User: The target is a DUF6438 domain-containing protein from Croceimicrobium, possibly a single domain of it.

Target sequence: MKRLIPFSFLLLSLGACSPPTEMYNYISEDNESWSFDWESKGCMGTCAIYRARMDGNILRFRGMRNTQFQGDTLIANQKAFNDSLAMQLQQLKFMGLDSLYQVDESADGPQYVYRFQYRGKDGNFDKKVRSIQNEPKELVELRRWLNKQLQKKGLL

Starting binder: NEVIIRAQRDERGRMKARATPTNAGGRSVTIDVEGPLTERDLERLARALLRALDAEDARARRQ

This is the structural model for those sequences.
């Protein structure tokens, strides 16, 4: 009775999410045309709950629970961070990932949400990835790198 | 040059923010503000402080 996921909705959305090839070529060259959001929804234990966003070389962070700083932080002039993030998103082929990584509807554990948005001369694109379980290794590596950057800044 | 703004809202919804502009030499100052501030106000403050730091660097380089 419970835990039924309308599987047909997920299958229908796959065709509409084909990544445009040329967007990867512009990610690192125009920091004002795209943004990346990442969010930790927490877990049953002591996982951090936070939202972060890189947009136009500005890092925004909202720490909610189990973070070094709880509240809103804005850090400007983050070109080096933004350039590294852009490169990793290109190498990961983020636009080609699944929209959801979950093996089993009874899975319990940390949930992460990632969102890439692009608004440029070649069009608009919006890709969201929810990760609960069994995510690609490269996405885990990106999350670890992001966590390290936030920790260095006294946020996470 | 870097500008960090840390903000928290109190129980009345008023924002308390601390801005810390830091130049390339590691010198920084602390600016505290309070009031009915939005995230956009904080972004404007950060950009203004970054411009001031850039102008200071340009002046020092001419000397």
């Amino acid at each position: 009775m419970k835990r039924l996921i309308p599987f047909s909705f997920l299958l229908l959305s796959l065709g509409a999410c084909s990544p445009p090839t040329e967007m990867y070529n512009y990610i690192s060259e125009d920091n004002e045309s795209w943004s990346f959001d990442w969010e930790s929804k927490g877990c049953m234990g002591t996982c951090a709950i936070y939202r972060a966003r890189m947009d136009g070389n500005i890092l925004r962070f909202r720490g909610m629970r189990n973070t070094q700083f709880q509240g809103d932080t804005l850090i400007a002039n983050q070109k080096a961070f933004n350039d590294s993030l852009a490169m990793q998103l290109q190498q990961l082929k983020f636009m080609g990932l699944d929209s959801l990584y979950q093996v089993d509807e009874s899975a319990d554990g940390p949930q992460y949400v990632y969102r890439f948005q692009y608004r440029g001369k070649d069009g608009n694109f919006d890709k969201k990835v929810r990760s609960i379980q069994n995510e690609p290794k490269e996405l885990v590596e990106l999350r670890r790198w992001l966590n390290k950057q936030l920790q260095k800044k006294g946020l996470l | 040059n870097e500008v960090i703004i840390r903000a928290q809202r109190d129980e009345r919804g008023r924002m308390k923010a601390r801005a810390t502009p830091t130049n390339a030499g590691g010198r920084s100052v602390t600016i505290d503000v309070e009031g009915p501030l939005t995230e956009r106000d904080l972004e404007r403050l950060a950009r203004a402080l970054l411009r001031a730091l850039d102008a200071e660097d340009a002046r020092a380089r001419r000397q």

Expert: All structures and binding outcomes here are computational estimates, and none has been measured.

User: The binder's loop residue N1 makes a backbone hydrogen bond to target N77. Its R6, on the first strand, lies against target F69 and T73 and hydrogen-bonds to the K153 backbone. Would N1A/R6T leave it binding any differently?

Expert: Yes, it is predicted to bind far more weakly, so the start remains the running best. The binder has no reliable placement, and either substitution could be responsible.

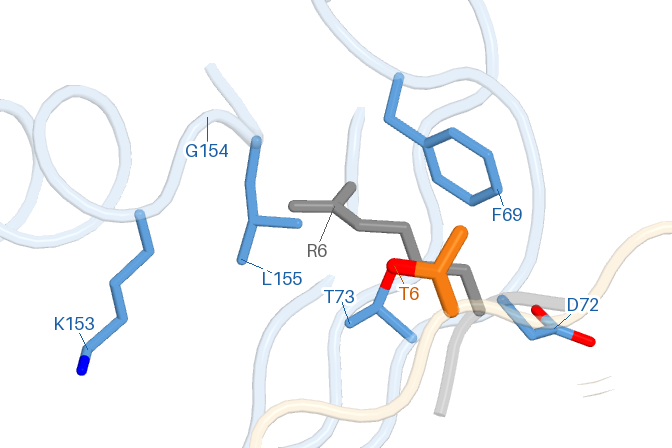
R6T is overlaid on the earlier pose near target F69, T73 and K153, with the old side chain gray, the new one orange and target residues blue. Throughout, dashed lines are the polar contacts of just the one model drawn; only those that persist from model to model count as bonds in the text.

User: Binder E39, on the first helix, forms a salt bridge with target R62 but sits near the like-charged D72. Is binding gained or reduced with E39R?

Expert: Predicted binding is greatly reduced, with no dependable bound structure. Arginine might suit D72, but it probably trades attraction to R62 for repulsion.

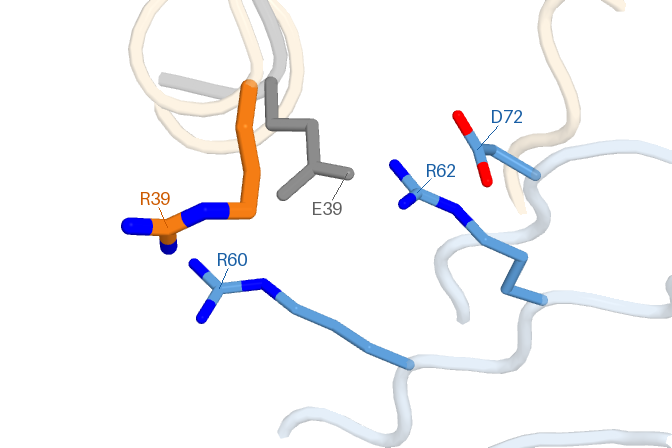
E39R is overlaid on the earlier pose beside target R60, R62 and D72.

User: On the same helix, binder L50 rests against target N77. Could L50Y give a tighter hold?

Expert: No, the modelled hold is much looser, and the docking is uncertain. The larger, stiffer tyrosine may not fit where leucine does.

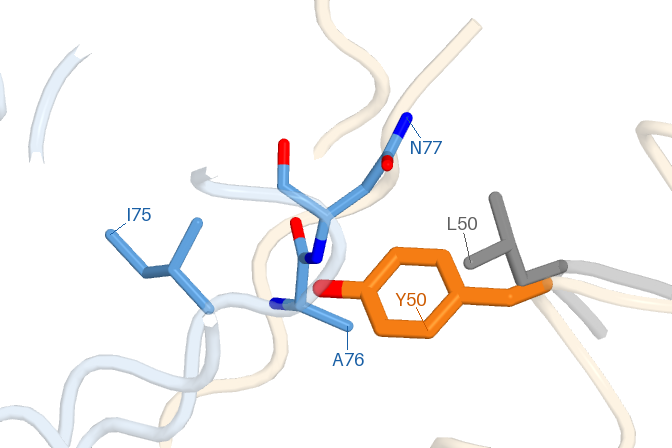
L50Y is superimposed on the earlier pose by target I75, A76 and N77.

User: First-strand E2 touches target I75, hydrogen-bonds to Q78 and forms a salt bridge with K153. Is the binder improved by E2K?

Expert: It appears not; computed binding worsens sharply, leaving no trustworthy contacts. Reversing the charge plausibly sets this residue against target K153.

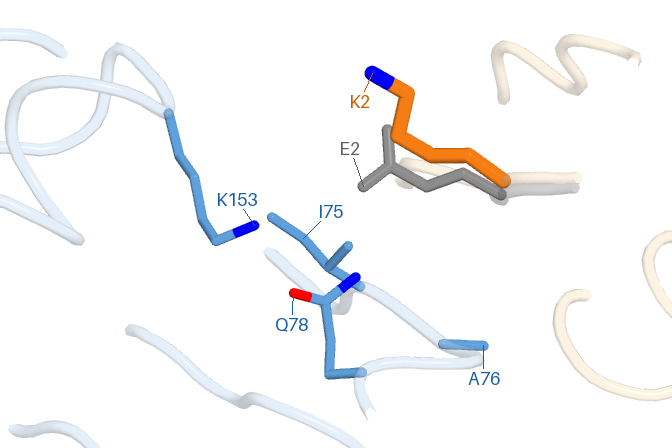
E2K is overlaid on the earlier pose near target I75, Q78 and K153.

User: Could R6S alone, at the binder position touching target F69, T73 and K153, boost affinity?

Expert: No, expected affinity falls steeply, and no convincing complex emerges. Serine is probably too small to cover F69 and T73.

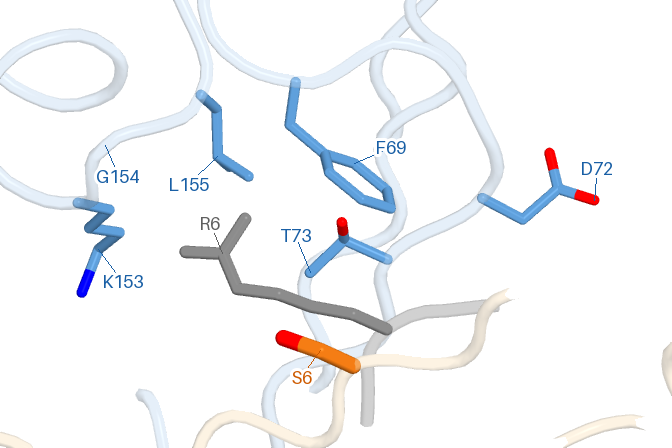
R6S is placed on the earlier pose beside target F69, T73 and K153.

User: Binder A7 pairs its strand backbone with target D72, while helical E43 contacts target I58 and forms a salt bridge with R60. Would A7S/E43R change binding?

Expert: Yes, predicted binding is far weaker, with no settled placement. An arginine facing R60 is a likely cause, though A7S may contribute.

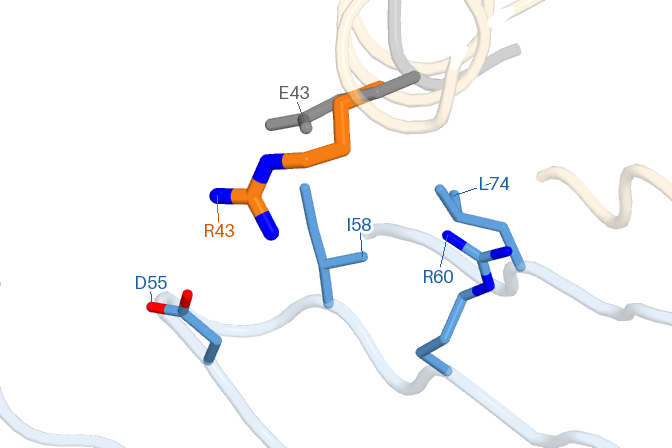
E43R appears with target D55, I58, R60 and L74.

User: Binder I5 pairs its strand backbone with target L74, and E39 bridges to target R62. Is binding gained or reduced with I5F/E39L?

Expert: It is heavily reduced in the prediction, and the new contacts are uncertain. Leucine cannot keep the salt bridge, and phenylalanine may crowd the strand, but their effects cannot be separated.

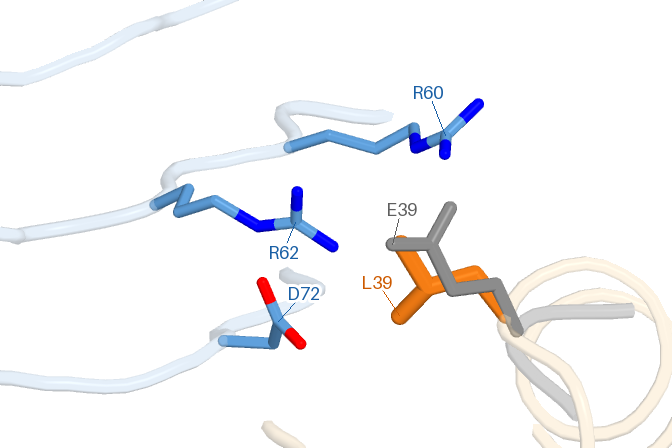
E39L appears with target R60, R62 and D72.

User: The binder's first-strand I4 leans on target I75, as L50 does on target N77. Could I4M/L50W tighten the hold?

Expert: No, a much looser hold is expected, without a credible docking. Tryptophan may be too bulky, as suspected for tyrosine, although methionine could also matter.

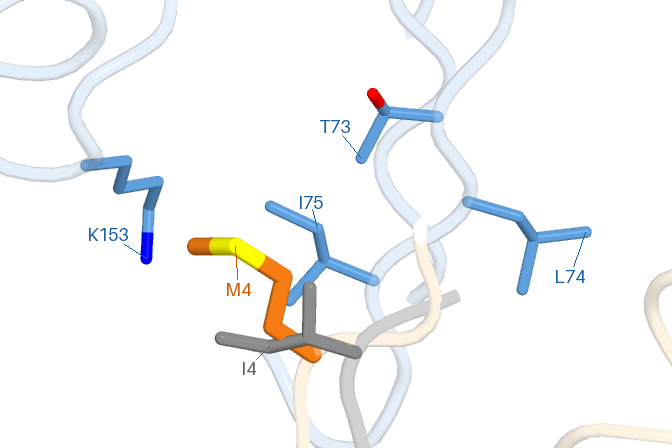
I4M is shown near target T73, L74, I75 and K153.

User: Is the binder improved by the conservative pair I5L/L50I, at the positions meeting target L74 and N77?

Expert: It appears not; modelled binding worsens greatly, and the placement is unreliable. Both residues stay hydrophobic and the same size, which suggests that branching matters at one or both sites.

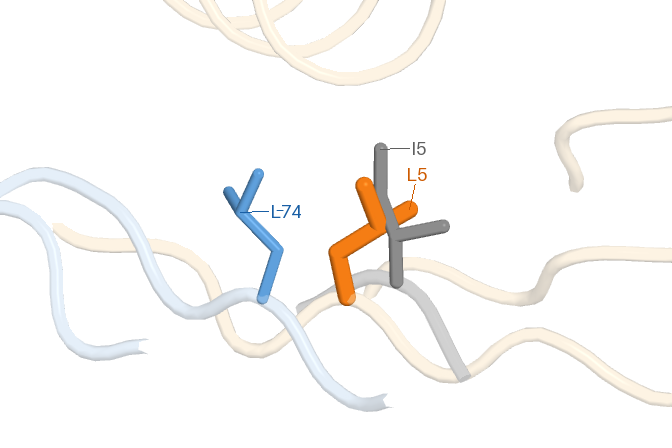
I5L is overlaid on the earlier pose next to target L74.

User: Binder I4 touches target I75, while R40, on the binder's first helix, has no consistent target contact. Could I4T/R40A boost affinity?

Expert: Yes, predicted affinity rises, and this design becomes the running best. T4 still lies against I75, and A40 makes no lasting contact, so the contacts don't explain the gain. Threonine does keep the beta-branching that suits strands, but either substitution could deserve the credit.

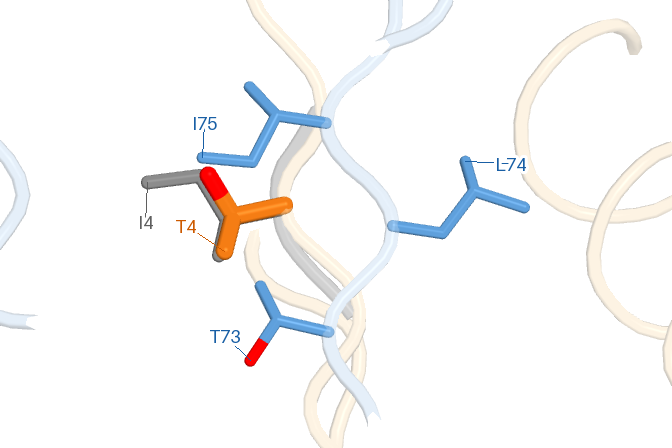
I4T is shown beside target T73, L74 and I75.

User: Binder R6 still covers target F69 and T73 and bonds to the K153 backbone. Would R6H bind any differently from the running best?

Expert: Yes, more strongly by prediction, so R6H is carried forward. H6 stays against F69 and T73 and hydrogen-bonds to T73 instead of K153. Its ring seems to combine a polar group with a packing surface that serine lacks.

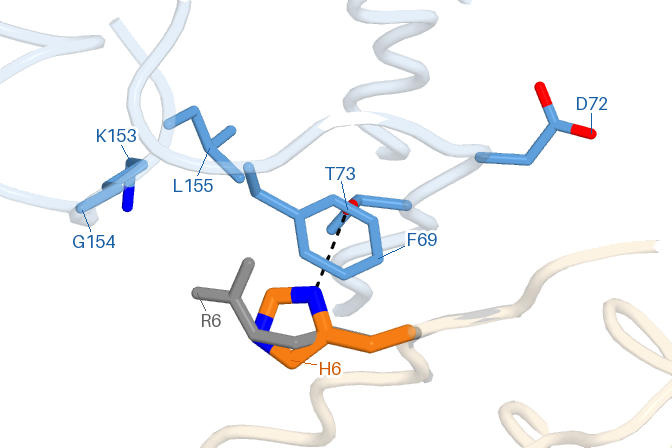
R6H appears with target F69, T73 and K153.

User: Binder N1 has its backbone bond to target N77, and first-helix A52 has no regular target contact. Is binding gained or reduced with N1M/A52I?

Expert: Computed binding is sharply reduced, with no reliable complex. Isoleucine might disturb the binder's own packing, but methionine could equally be at fault.

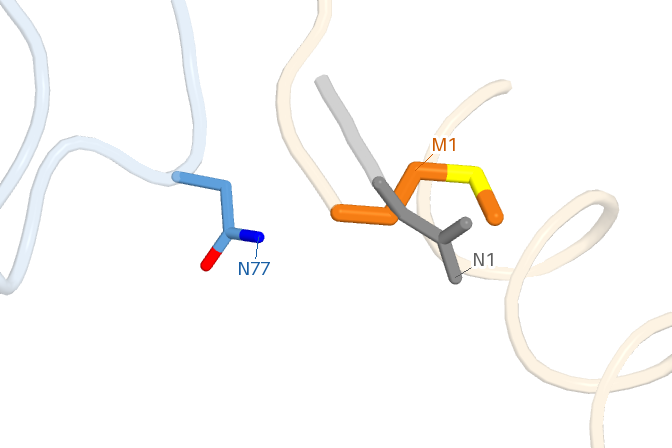
N1M is superimposed on the earlier pose near target N77.

User: Could N1M alone, at that contact with target N77, give a tighter hold?

Expert: No, the predicted hold is again far looser and the placement uncertain. N1M is therefore enough to harm this design, though a backbone contact doesn't explain why.

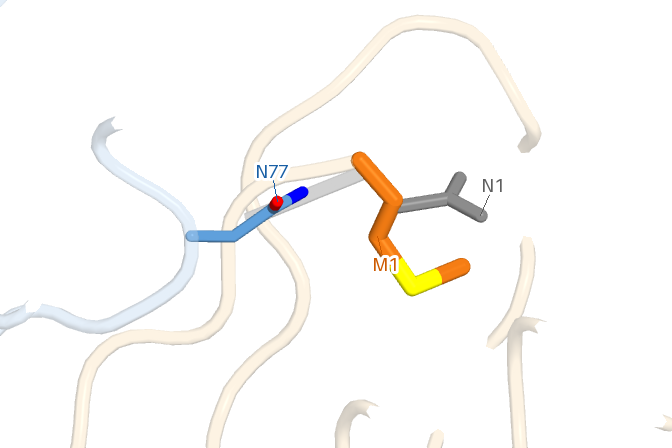
N1M is shown with target N77.

User: E11 sits in a binder loop without a persistent target partner. Is the binder improved by E11P?

Expert: It appears not; predicted binding hardly changes, and the running best stands. P11 also lacks a partner, and the loop apparently tolerates proline's rigidity.

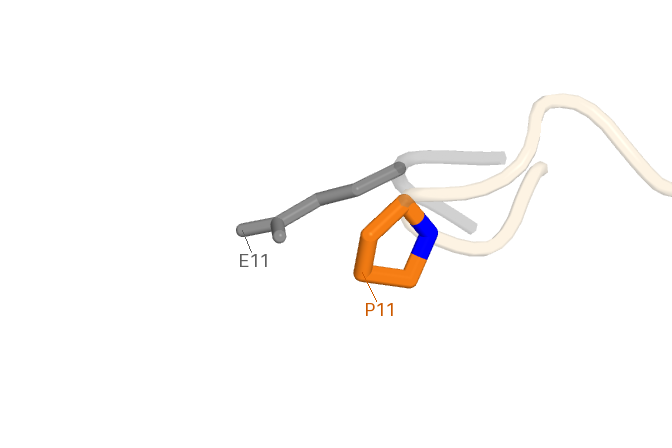
E11P is shown with no target residue close enough to draw.

User: Binder H6 meets target F69 and T73, and A7 pairs with the backbone of target D72. Could H6D/A7P boost affinity?

Expert: No, expected affinity drops a long way, with no dependable docking. Proline lacks the amide hydrogen used in strand pairing, and aspartate offers little surface to F69, so either could be the cause.

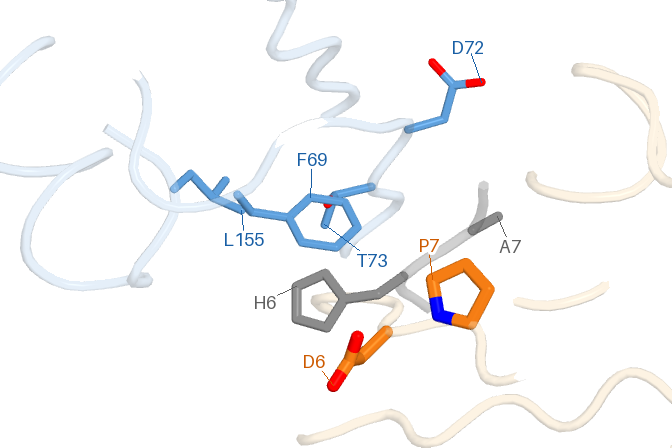
H6D/A7P is overlaid on the earlier pose by target F69, D72 and T73.

User: In the running best, binder E2 touches target I75 and hydrogen-bonds to Q78. Would E2N alter binding?

Expert: Yes, modelled binding is weaker, so E2 stays. N2 only grazes target I75 through Q78, perhaps because it is too short to keep the hydrogen bond.

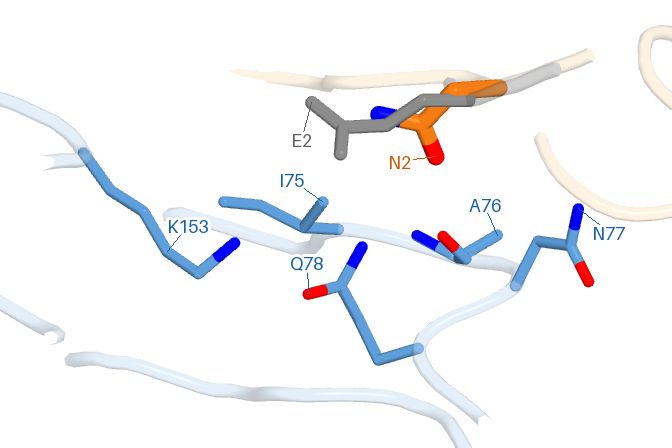
E2N appears beside target I75, A76, N77 and Q78.

User: Binder I5 pairs with target L74, and L50 rests on target N77. Is binding gained or reduced with I5N/L50D?

Expert: Predicted binding is severely reduced, and no clear arrangement emerges. Polar replacements may undo hydrophobic packing that supports the binder's strand and helix.

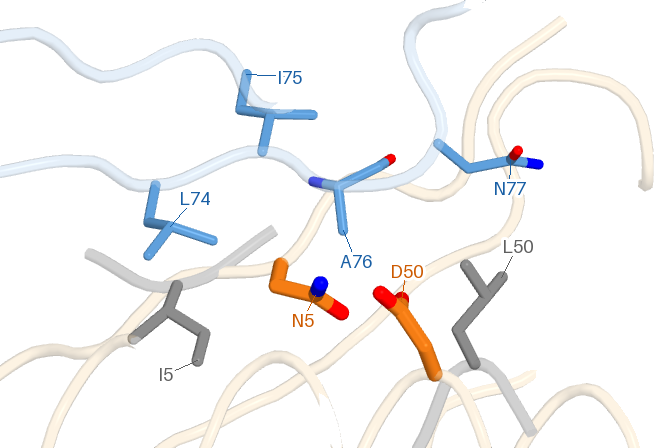
I5N/L50D is placed on the earlier pose along target L74 through N77.

User: Binder N1 bonds through the backbone to target N77, while the binder's loop residue R27 has no stable target contact. Could N1M/R27E tighten the hold?

Expert: Yes, a tighter hold is predicted, making this the running best. M1 keeps the bond to N77, E27 has no regular partner, and binder E2 loses its contact with target I75. Since N1M alone does badly, R27E makes the difference in this pairing. The contacts don't show how; an effect on overall charge or the binder's fold is possible.

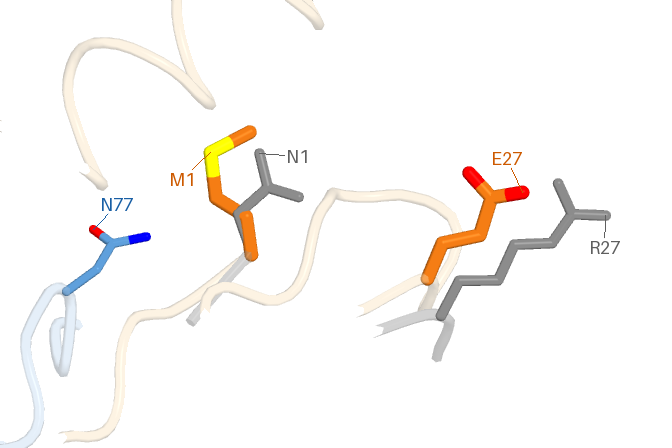
N1M, from N1M/R27E, is shown near target N77.

User: First-helix R47 only brushes target I58. Is the binder improved by R47L?

Expert: It appears not; computed binding stays about level, and R47 is retained. L47 also just skims I58, probably too lightly for its hydrophobicity to help.

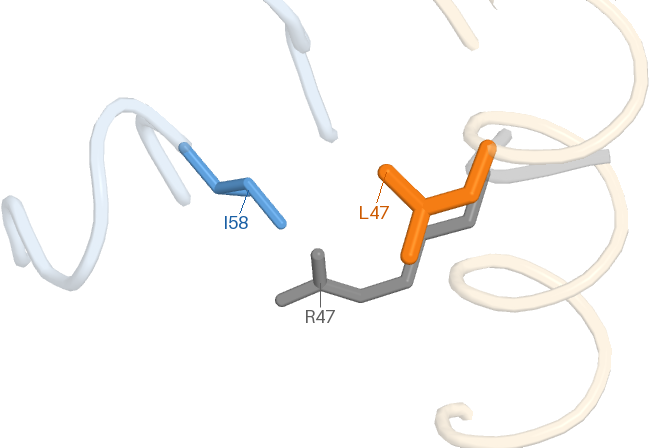
R47L is shown beside target I58.

User: Which design is best overall?

Expert: The one carrying N1M/I4T/R6H/R27E/R40A, which has a confidently modelled interface and far better predicted binding than the start.

Its sequence is: MEVTIHAQRDERGRMKARATPTNAGGESVTIDVEGPLTEADLERLARALLRALDAEDARARRQ

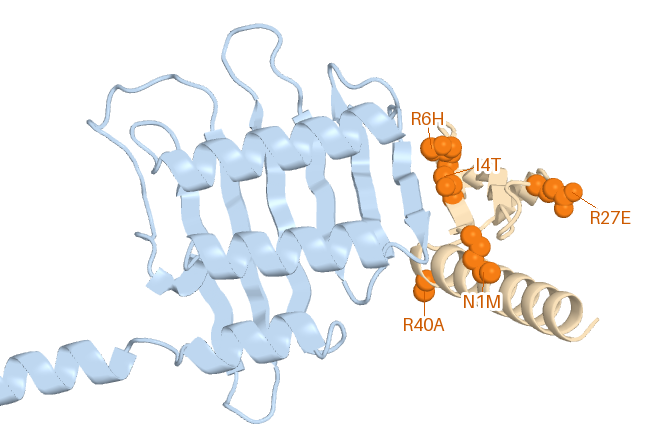
The final complex shows the target in pale blue and the binder in pale orange, with substituted side chains as orange spheres.

User: What does this target want from a binder?

Expert: The predictions favor a strand whose V3, I5 and A7 pair with the backbone of target A76, L74 and D72. Along it, they favor glutamate at 2 to reach target Q78, a beta-branched residue at 4 against I75, and histidine at 6 over F69 and T73. Binder Q8 also meets target F69 and the Q70 backbone, though alternatives are untested. On the helix, they favor acidic E39 and E43 opposite target R62 and R60, and leucine at 50 against N77.

They argue against positive charge at binder positions 2 and 39, and probably 43, as well as small residues at 6 and tyrosine at 50. Other replacements of I5, A7 or L50 look risky, though that evidence comes from paired substitutions. Methionine at 1 is favored only alongside E27. Every predicted gain removes a binder arginine, but R6S and R47L show that doing so is not enough in itself.